Researcher: The target is the RNA polymerase sigma-70 region 2 domain-containing protein from Deinococcus.

Target sequence: MSIVSHVELGADAPLDVHAALLHDMVASKGSDMTACIQTFHRLLFALAARYPFPDPEEAVYLALSDIRHCCPGWTSSRLPAKVWVLAVAKRRFDQVARVNPSDERC

Starting minibinder: PLSEEELVRILEEKHEIFLRRLLASFPTGRPPPPPESGGGADIIALIRYAAQYGVKPYKEEIAFVREFFELERRQ

Predicted complex (target, then binder):
């Protein structure tokens, strides 16, 4: 397959809107997360539905916090915007799910 | 059982609530407090139910997540 993801249509490839939003977020160092939250919250809840979280809102919040802190890595990753967002969120959700099953030992 | 139209409306209402809670909480640096009635678990159950029927407000998101897992790990 191609080394480079080509966008012939804006429907199912990295949309200009999603990538443009992440570029803006990177440029501002995440100073205003409003557009990111508005754009990605449904995708993040869809990911959270794969996990047995007692508090999925908290999990989504933590993923958004990681997205803000990790945002310089999006451009160097060369991943499509939605893929990068899910990768960061999944890493956080895996951590949250691991900690919750082990908390009984505290 | 819920009609597709009712499921869509309920999902949109629940997500507007959670969107507002996230937007309000993010500047404070703290996650939203859990809802008293366990509303977060309700949205997950609704999303899983919607996945069975492919309802439009979540159809693309659920499909994308499914493909993401297939690409990331195939054990």
């Amino acid at each position: 397959m191609s080394i480079v993801s080509h966008v012939e249509l804006g429907a199912d490839a990295p949309l200009d809107v999603h990538a443009a939003l992440l570029h803006d977020m990177v440029a501002s160092k995440g100073s205003d997360m409003t557009a990111c939250i508005q754009t990605f919250h449904r995708l993040l809840f869809a990911l959270a539905a794969r996990y047995p979280f007692p508090d999925p809102e908290e999990a989504v919040y933590l993923a958004l916090s990681d997205i803000r802190h990790c945002c310089p890595g999006w451009t160097s990753s060369r991943l499509p915007a939605k893929v990068w967002v899910l990768a960061v969120a999944k890493r956080r959700f895996d951590q949250v799910a691991r900690v919750n099953p082990s908390d009984e030992r505290c | 059982p819920l009609s597709e139209e009712e499921l869509v409306r309920i999902l949109e209402e629940k997500h507007e609530i959670f969107l507002r809670r996230l937007l309000a909480s993010f500047p404070t640096g703290r996650p939203p407090p859990p809802p008293e009635s366990g509303g977060g678990a309700d949205i997950i159950a609704l999303i899983r139910y919607a996945a069975q029927y492919g309802v439009k407000p979540y159809k693309e998101e659920i499909a994308f997540v499914r493909e993401f897992f297939e690409l990331e790990r195939r054990q």

Modeller: All structures and binding outcomes here are computed predictions, not measurements.

Researcher: In round one, is binder Tyr58 to Gln a help, a hindrance, or neither?

Modeller: A large predicted hindrance. This loop tyrosine rests against target Arg42 and Ala46, and with glutamine the binder cannot be placed reliably. A flexible polar side chain is probably a poor substitute for the ring. The starting design remains the baseline.

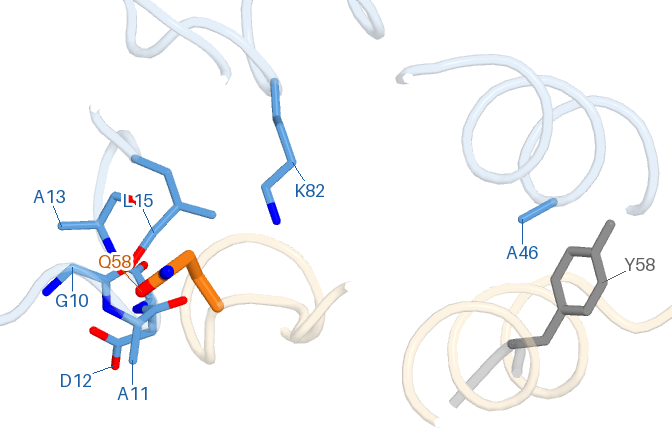
Tyr58 to Gln overlaid on the baseline pose, with the old side chain gray, the new orange, and target residues, including Ala46 and Lys82, blue. Each close-up shows one of several predicted models, with close polar atoms joined by dashes; the description keeps to bonds found in a majority of the models.

Researcher: Where does Phe26 to Leu, with Phe64 to Met and Phe68 to Ile, land relative to the baseline?

Modeller: Far below it in the predictions, with no dependable pose. In helix 1, Phe26 covers a target patch including Met33, Ile37, Tyr61 and Leu64. In helix 3, Phe64 and Phe68 share target Val83 and Leu86. The replacements are still hydrophobic, so size or shape may matter, though no mutation is isolated.

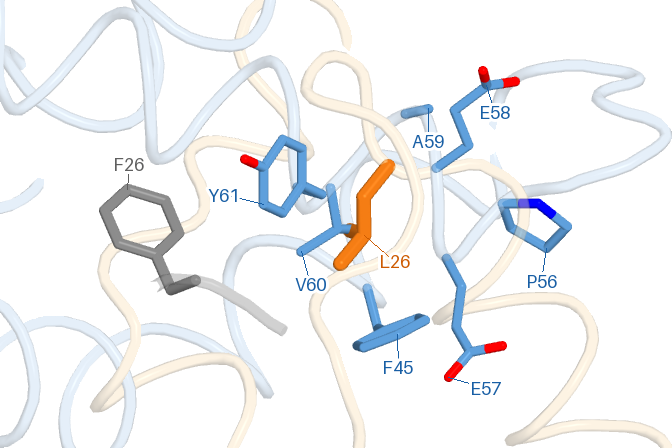
Phe26 to Leu overlaid on the baseline pose, with target Phe45, Glu57 and Tyr61.

Researcher: Which way does affinity move with Leu19 to Ile, Arg30 to Met and Phe64 to Leu?

Modeller: Predicted affinity moves sharply downward. Originally, Leu19 in helix 1 meets target Ile37, Gln38 and His41, while loop residue Arg30 has a backbone hydrogen bond with target Tyr61. The binder again loses its Phe64 ring, but without a credible pose the cause stays open.

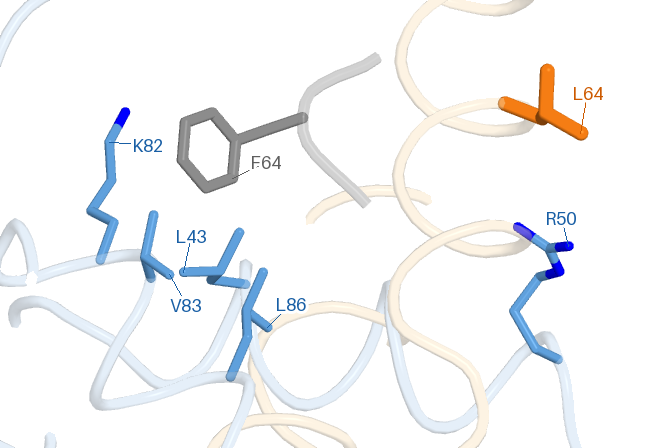
Phe64 to Leu overlaid on the baseline pose, with target Leu43, Lys82, Val83 and Leu86.

Researcher: Does Arg48 to Pro improve affinity?

Modeller: No, computed affinity is about steady, so the baseline stands. Arg48 in helix 2 hydrogen-bonds to the target backbone at Ala49 and Tyr51. Proline makes no lasting contact, and binder Ile47 loses target Phe45. Those hydrogen bonds appear dispensable.

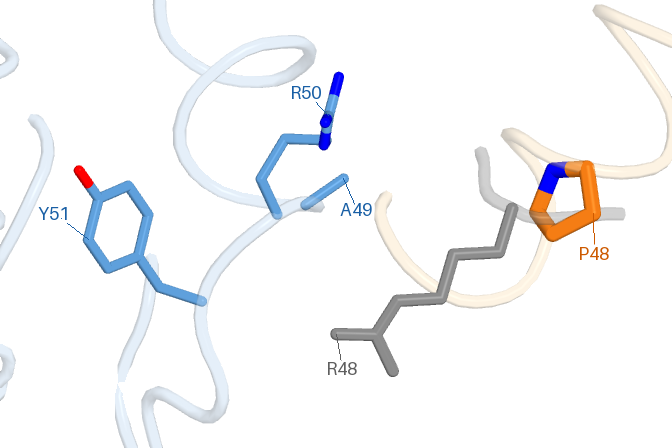
Arg48 to Pro, with target Ala49, Arg50 and Tyr51.

Researcher: How does Leu19 to Ser fare, together with Phe26 to Trp and Arg30 to Val?

Modeller: It is predicted to fare far worse, and its placement is uncertain. Binder Leu19 and Phe26 both cover target Ile37. Serine may leave that nonpolar surface bare, and tryptophan may crowd it, but neither can be separated from the loop mutation.

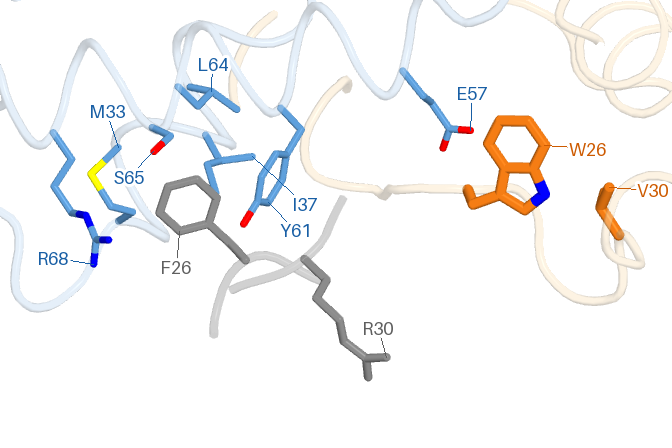
Phe26 to Trp and Arg30 to Val overlaid on the baseline pose, with target Met33, Ile37 and Tyr61.

Researcher: With Ile43 to Phe and Tyr58 to Phe, would the binder hold on more firmly?

Modeller: Yes, more firmly by prediction, and this becomes the baseline. Position 43 in helix 2 stays against target Phe45, now offering an aromatic partner. Phe58 keeps target Arg42 but loses Ala46, suggesting that the ring can serve without its hydroxyl. Target Phe45 also gains binder Leu22 and loses binder His15. Either mutation could carry the improvement.

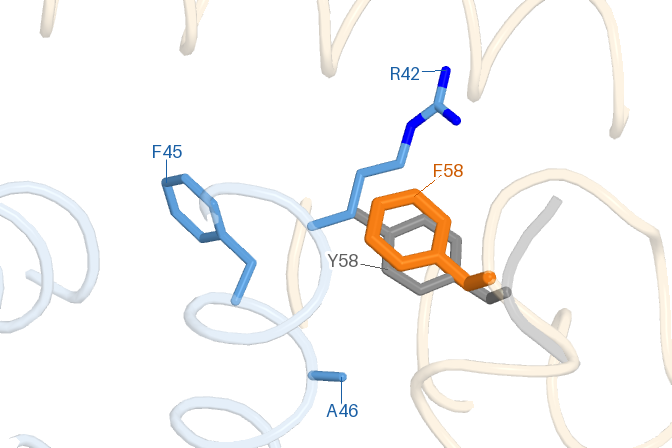
Tyr58 to Phe, with target Arg42, Phe45 and Ala46.

Researcher: What is your verdict on Ile44 to Leu with Glu61 to Arg?

Modeller: A major predicted hindrance, leaving no trustworthy pose. Ile44 in helix 2 fits against target Phe45, Ala48, Ala49 and Pro56, and Glu61 in helix 3 lies against target Arg42 and Leu43. Arginine could repel target Arg42, while leucine's different branching could spoil the fit.

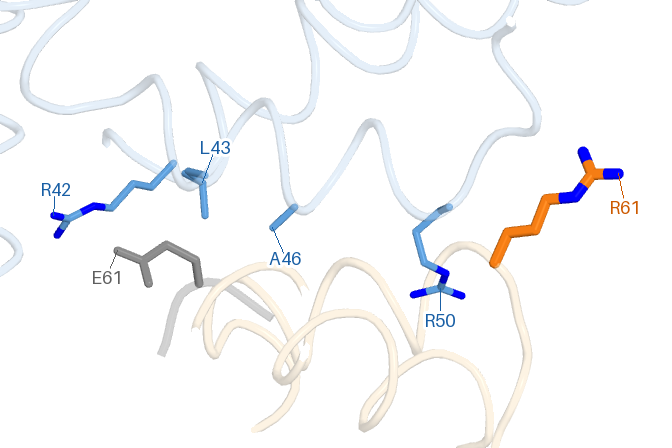
Glu61 to Arg overlaid on the baseline pose, with target Arg42 and Leu43.

Researcher: Where do Pro34 to Ala, Phe43 to Met and Ile44 to Val leave the design?

Modeller: Below the baseline, as modelled. Loop residue 34 loses a glancing contact with target Asp55. Met43 still reaches target Phe45, but the shorter Val44 keeps only target Ala49 and Pro56, and binder Leu22 loses target Phe45 and Val60. Thinner coverage of target Phe45 may explain the combined loss.

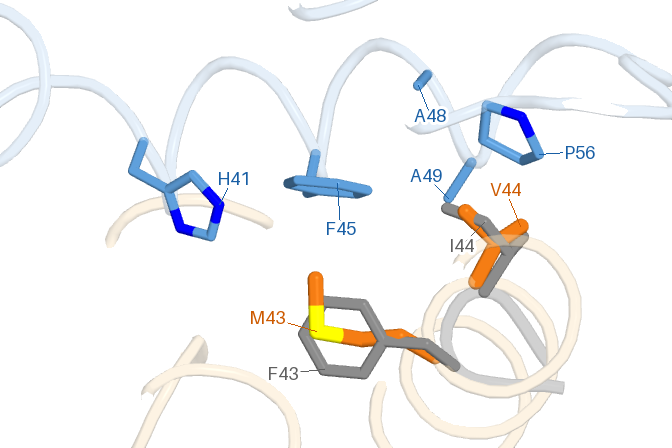
Ile44 to Val and Phe43 to Met, with target Phe45, Ala49 and Pro56.

Researcher: Which direction does affinity take with Leu22 to Val, Leu23 to Asn and Glu61 to Gln?

Modeller: Steeply downward in the predictions, with the pose unresolved. In helix 1, Leu22 meets a hydrophobic target patch including Ile37, Phe45 and Leu64, and Leu23 meets target Thr34 and Ile37. Shortening one and making the other polar plausibly weakens that packing. Removing the negative charge beside target Arg42 may contribute.

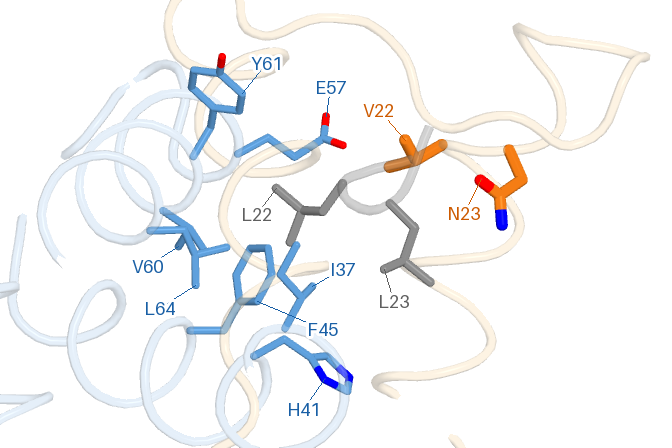
Leu22 to Val and Leu23 to Asn overlaid on the baseline pose, with target Ile37, Phe45 and Leu64.

Researcher: Does His15 to Ala improve affinity?

Modeller: Yes, predicted affinity improves, and Ala15 joins the baseline. This helix 1 histidine lies against target His41 and Arg42. Alanine instead has a backbone hydrogen bond with target His41, perhaps because a small side chain allows a closer approach. The gain comes despite binder Phe68 losing target Val83.

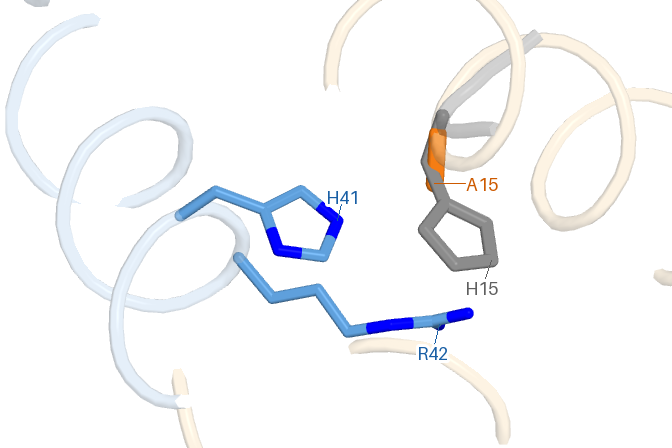
His15 to Ala, with target His41 and Arg42.

Researcher: How does the combination of Ile44 to Val, Pro57 to Ala and Phe69 to Leu fare?

Modeller: Better by prediction, and all three carry forward. Val44 retains target Ala49 and Pro56, and Leu69 in helix 3 retains target Leu47, Arg50 and Lys90. Loop position 57 loses its backbone hydrogen bond with target Arg42, which now forms a salt bridge with binder Glu61. Binder Phe68 also regains target Val83. These gains may outweigh the loss of binder Arg48's packing against target Ala49 and binder Glu72's salt bridge to target Lys90. No single mutation can take the credit.

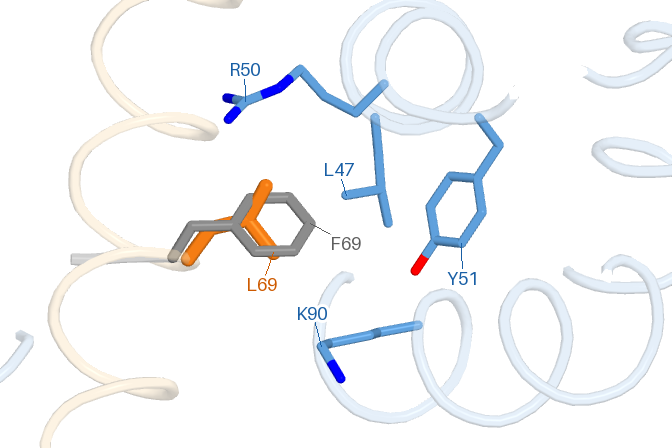
Phe69 to Leu, with target Leu47, Arg50 and Lys90.

Researcher: Is Ser25 to Ala a help, a hindrance, or neither?

Modeller: Neither, as computed, so serine stays. Both side chains only graze target Tyr61 from helix 1. Binder Arg48 settles back against target Ala49 without evident benefit.

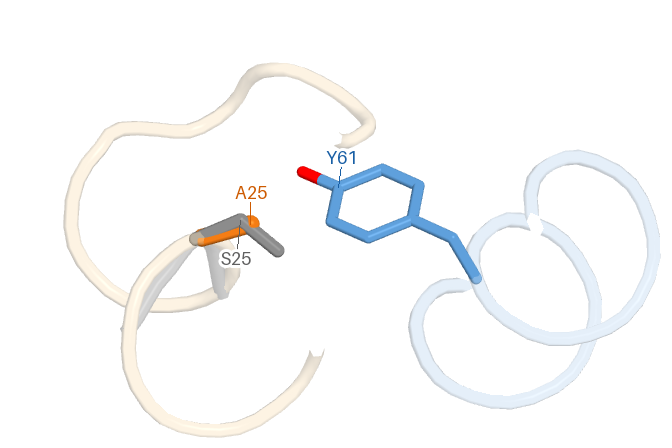
Ser25 to Ala, with target Tyr61.

Researcher: Where does Ala15 to Trp with Gly40 to Phe land?

Modeller: Far below the baseline in predicted binding. Trp15 trades the hydrogen bond with target His41 for contact with target Arg42 and Phe45. In helix 2, Gly40 only brushes target Pro56, whereas Phe40 meets target Phe45, Pro56 and Glu57. However, binder Phe43 loses target Phe45, binder Val44 loses target Ala49, and binder Glu61 loses its salt bridge. The added bulk seems to displace more useful interactions.

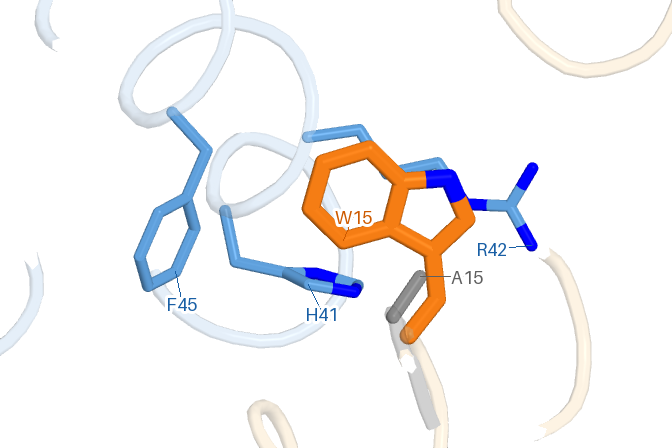
Ala15 to Trp, with target His41, Arg42 and Phe45.

Researcher: Which way does affinity go with Phe18 to Met and Glu61 to Tyr?

Modeller: Modelled affinity falls a long way. In helix 1, Met18 keeps target Glu57 but lacks the ring's contact with target Phe45. Tyr61 finds no stable partner, giving up target Leu43 and the salt bridge to target Arg42. The binder shifts, and its Pro32 leaves target Glu57. Either mutation could be responsible.

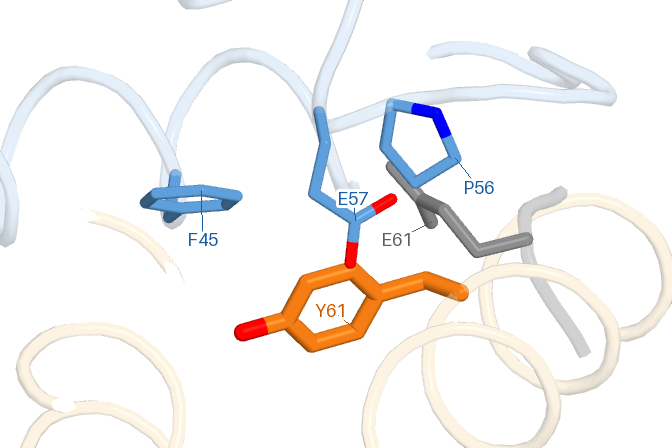
Glu61 to Tyr, with the old binder overlaid on the new pose and target Phe45, Pro56 and Glu57.

Researcher: Does Val44 to Leu with Phe64 to Asn improve affinity?

Modeller: No, expected affinity drops greatly. Leu44 comes away from target Ala49 and Pro56. Asn64 loses target Val83 and merely skims target Leu43, Lys82 and Leu86, while binder Val65 loses target Leu86. A small amide probably suits this largely nonpolar patch poorly, though leucine may share the blame.

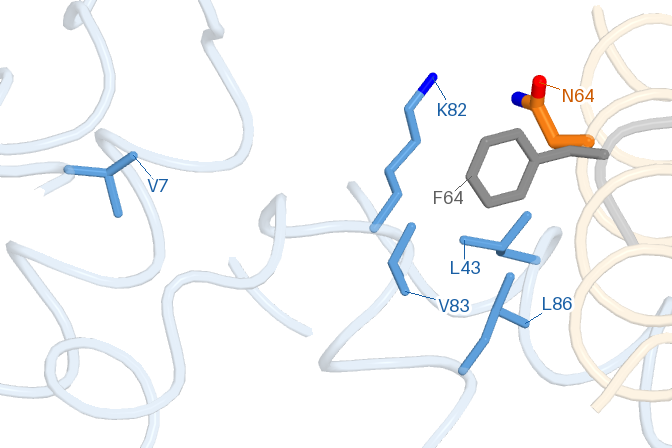
Phe64 to Asn, with target Leu43, Lys82, Val83 and Leu86.

Researcher: Would Ser25 to Asn with Arg48 to Tyr give a firmer hold?

Modeller: No, the predicted hold is about the same, and neither is kept. Asn25 remains marginal to target Tyr61. Tyr48 replaces a hydrogen bond to target Ala49's backbone with a faint touch. Binder Leu22 and Leu23 gain target Ile37 and Gln38 respectively, with no clear net benefit.

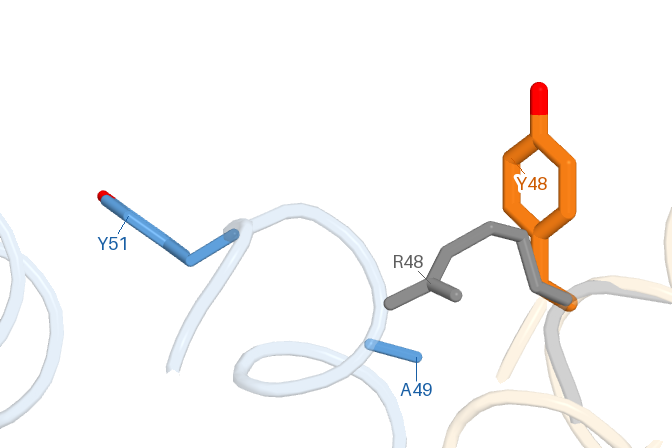
Arg48 to Tyr, with target Ala49 and Tyr51.

Researcher: Which design is best overall?

Modeller: The one carrying His15 to Ala, Ile43 to Phe, Ile44 to Val, Pro57 to Ala, Tyr58 to Phe and Phe69 to Leu. It is predicted to bind far better than the start, with a confidently modelled interface.

Final sequence: PLSEEELVRILEEKAEIFLRRLLASFPTGRPPPPPESGGGADFVALIRYAAQYGVKAFKEEIAFVREFLELERRQ

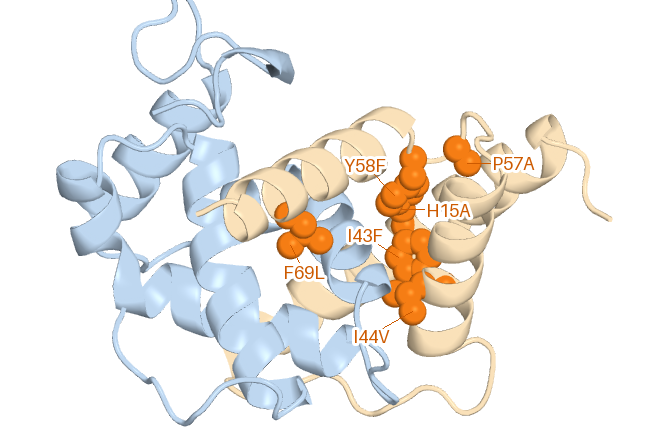
The final complex, with the target pale blue, the binder pale orange and side chains that differ from the start as orange spheres.

Researcher: What does this target want from a binder?

Modeller: The predictions favor broad hydrophobic coverage. Binder Phe18, Leu22, Phe43 and Ile47 surround target Phe45, while binder Leu19, Leu23 and Phe26 cover target Ile37, and the following loop holds target Tyr61. Binder Phe64, Val65, Phe68 and Leu69 cover the target surface around Leu43, Leu47 and Leu86.

Near target His41 and Arg42, they favor a small residue at binder position 15 and an aromatic ring at 58, both supported by single mutations. Combined mutations suggest keeping glutamate at binder position 61, valine or isoleucine at 44, and phenylalanine at 26 and 64. Binder positions 25 and 48 tolerate the replacements tried. The predictions argue against polar residues on the hydrophobic face, losing the negative charge beside target Arg42, and adding large rings at binder positions 15 and 40 together.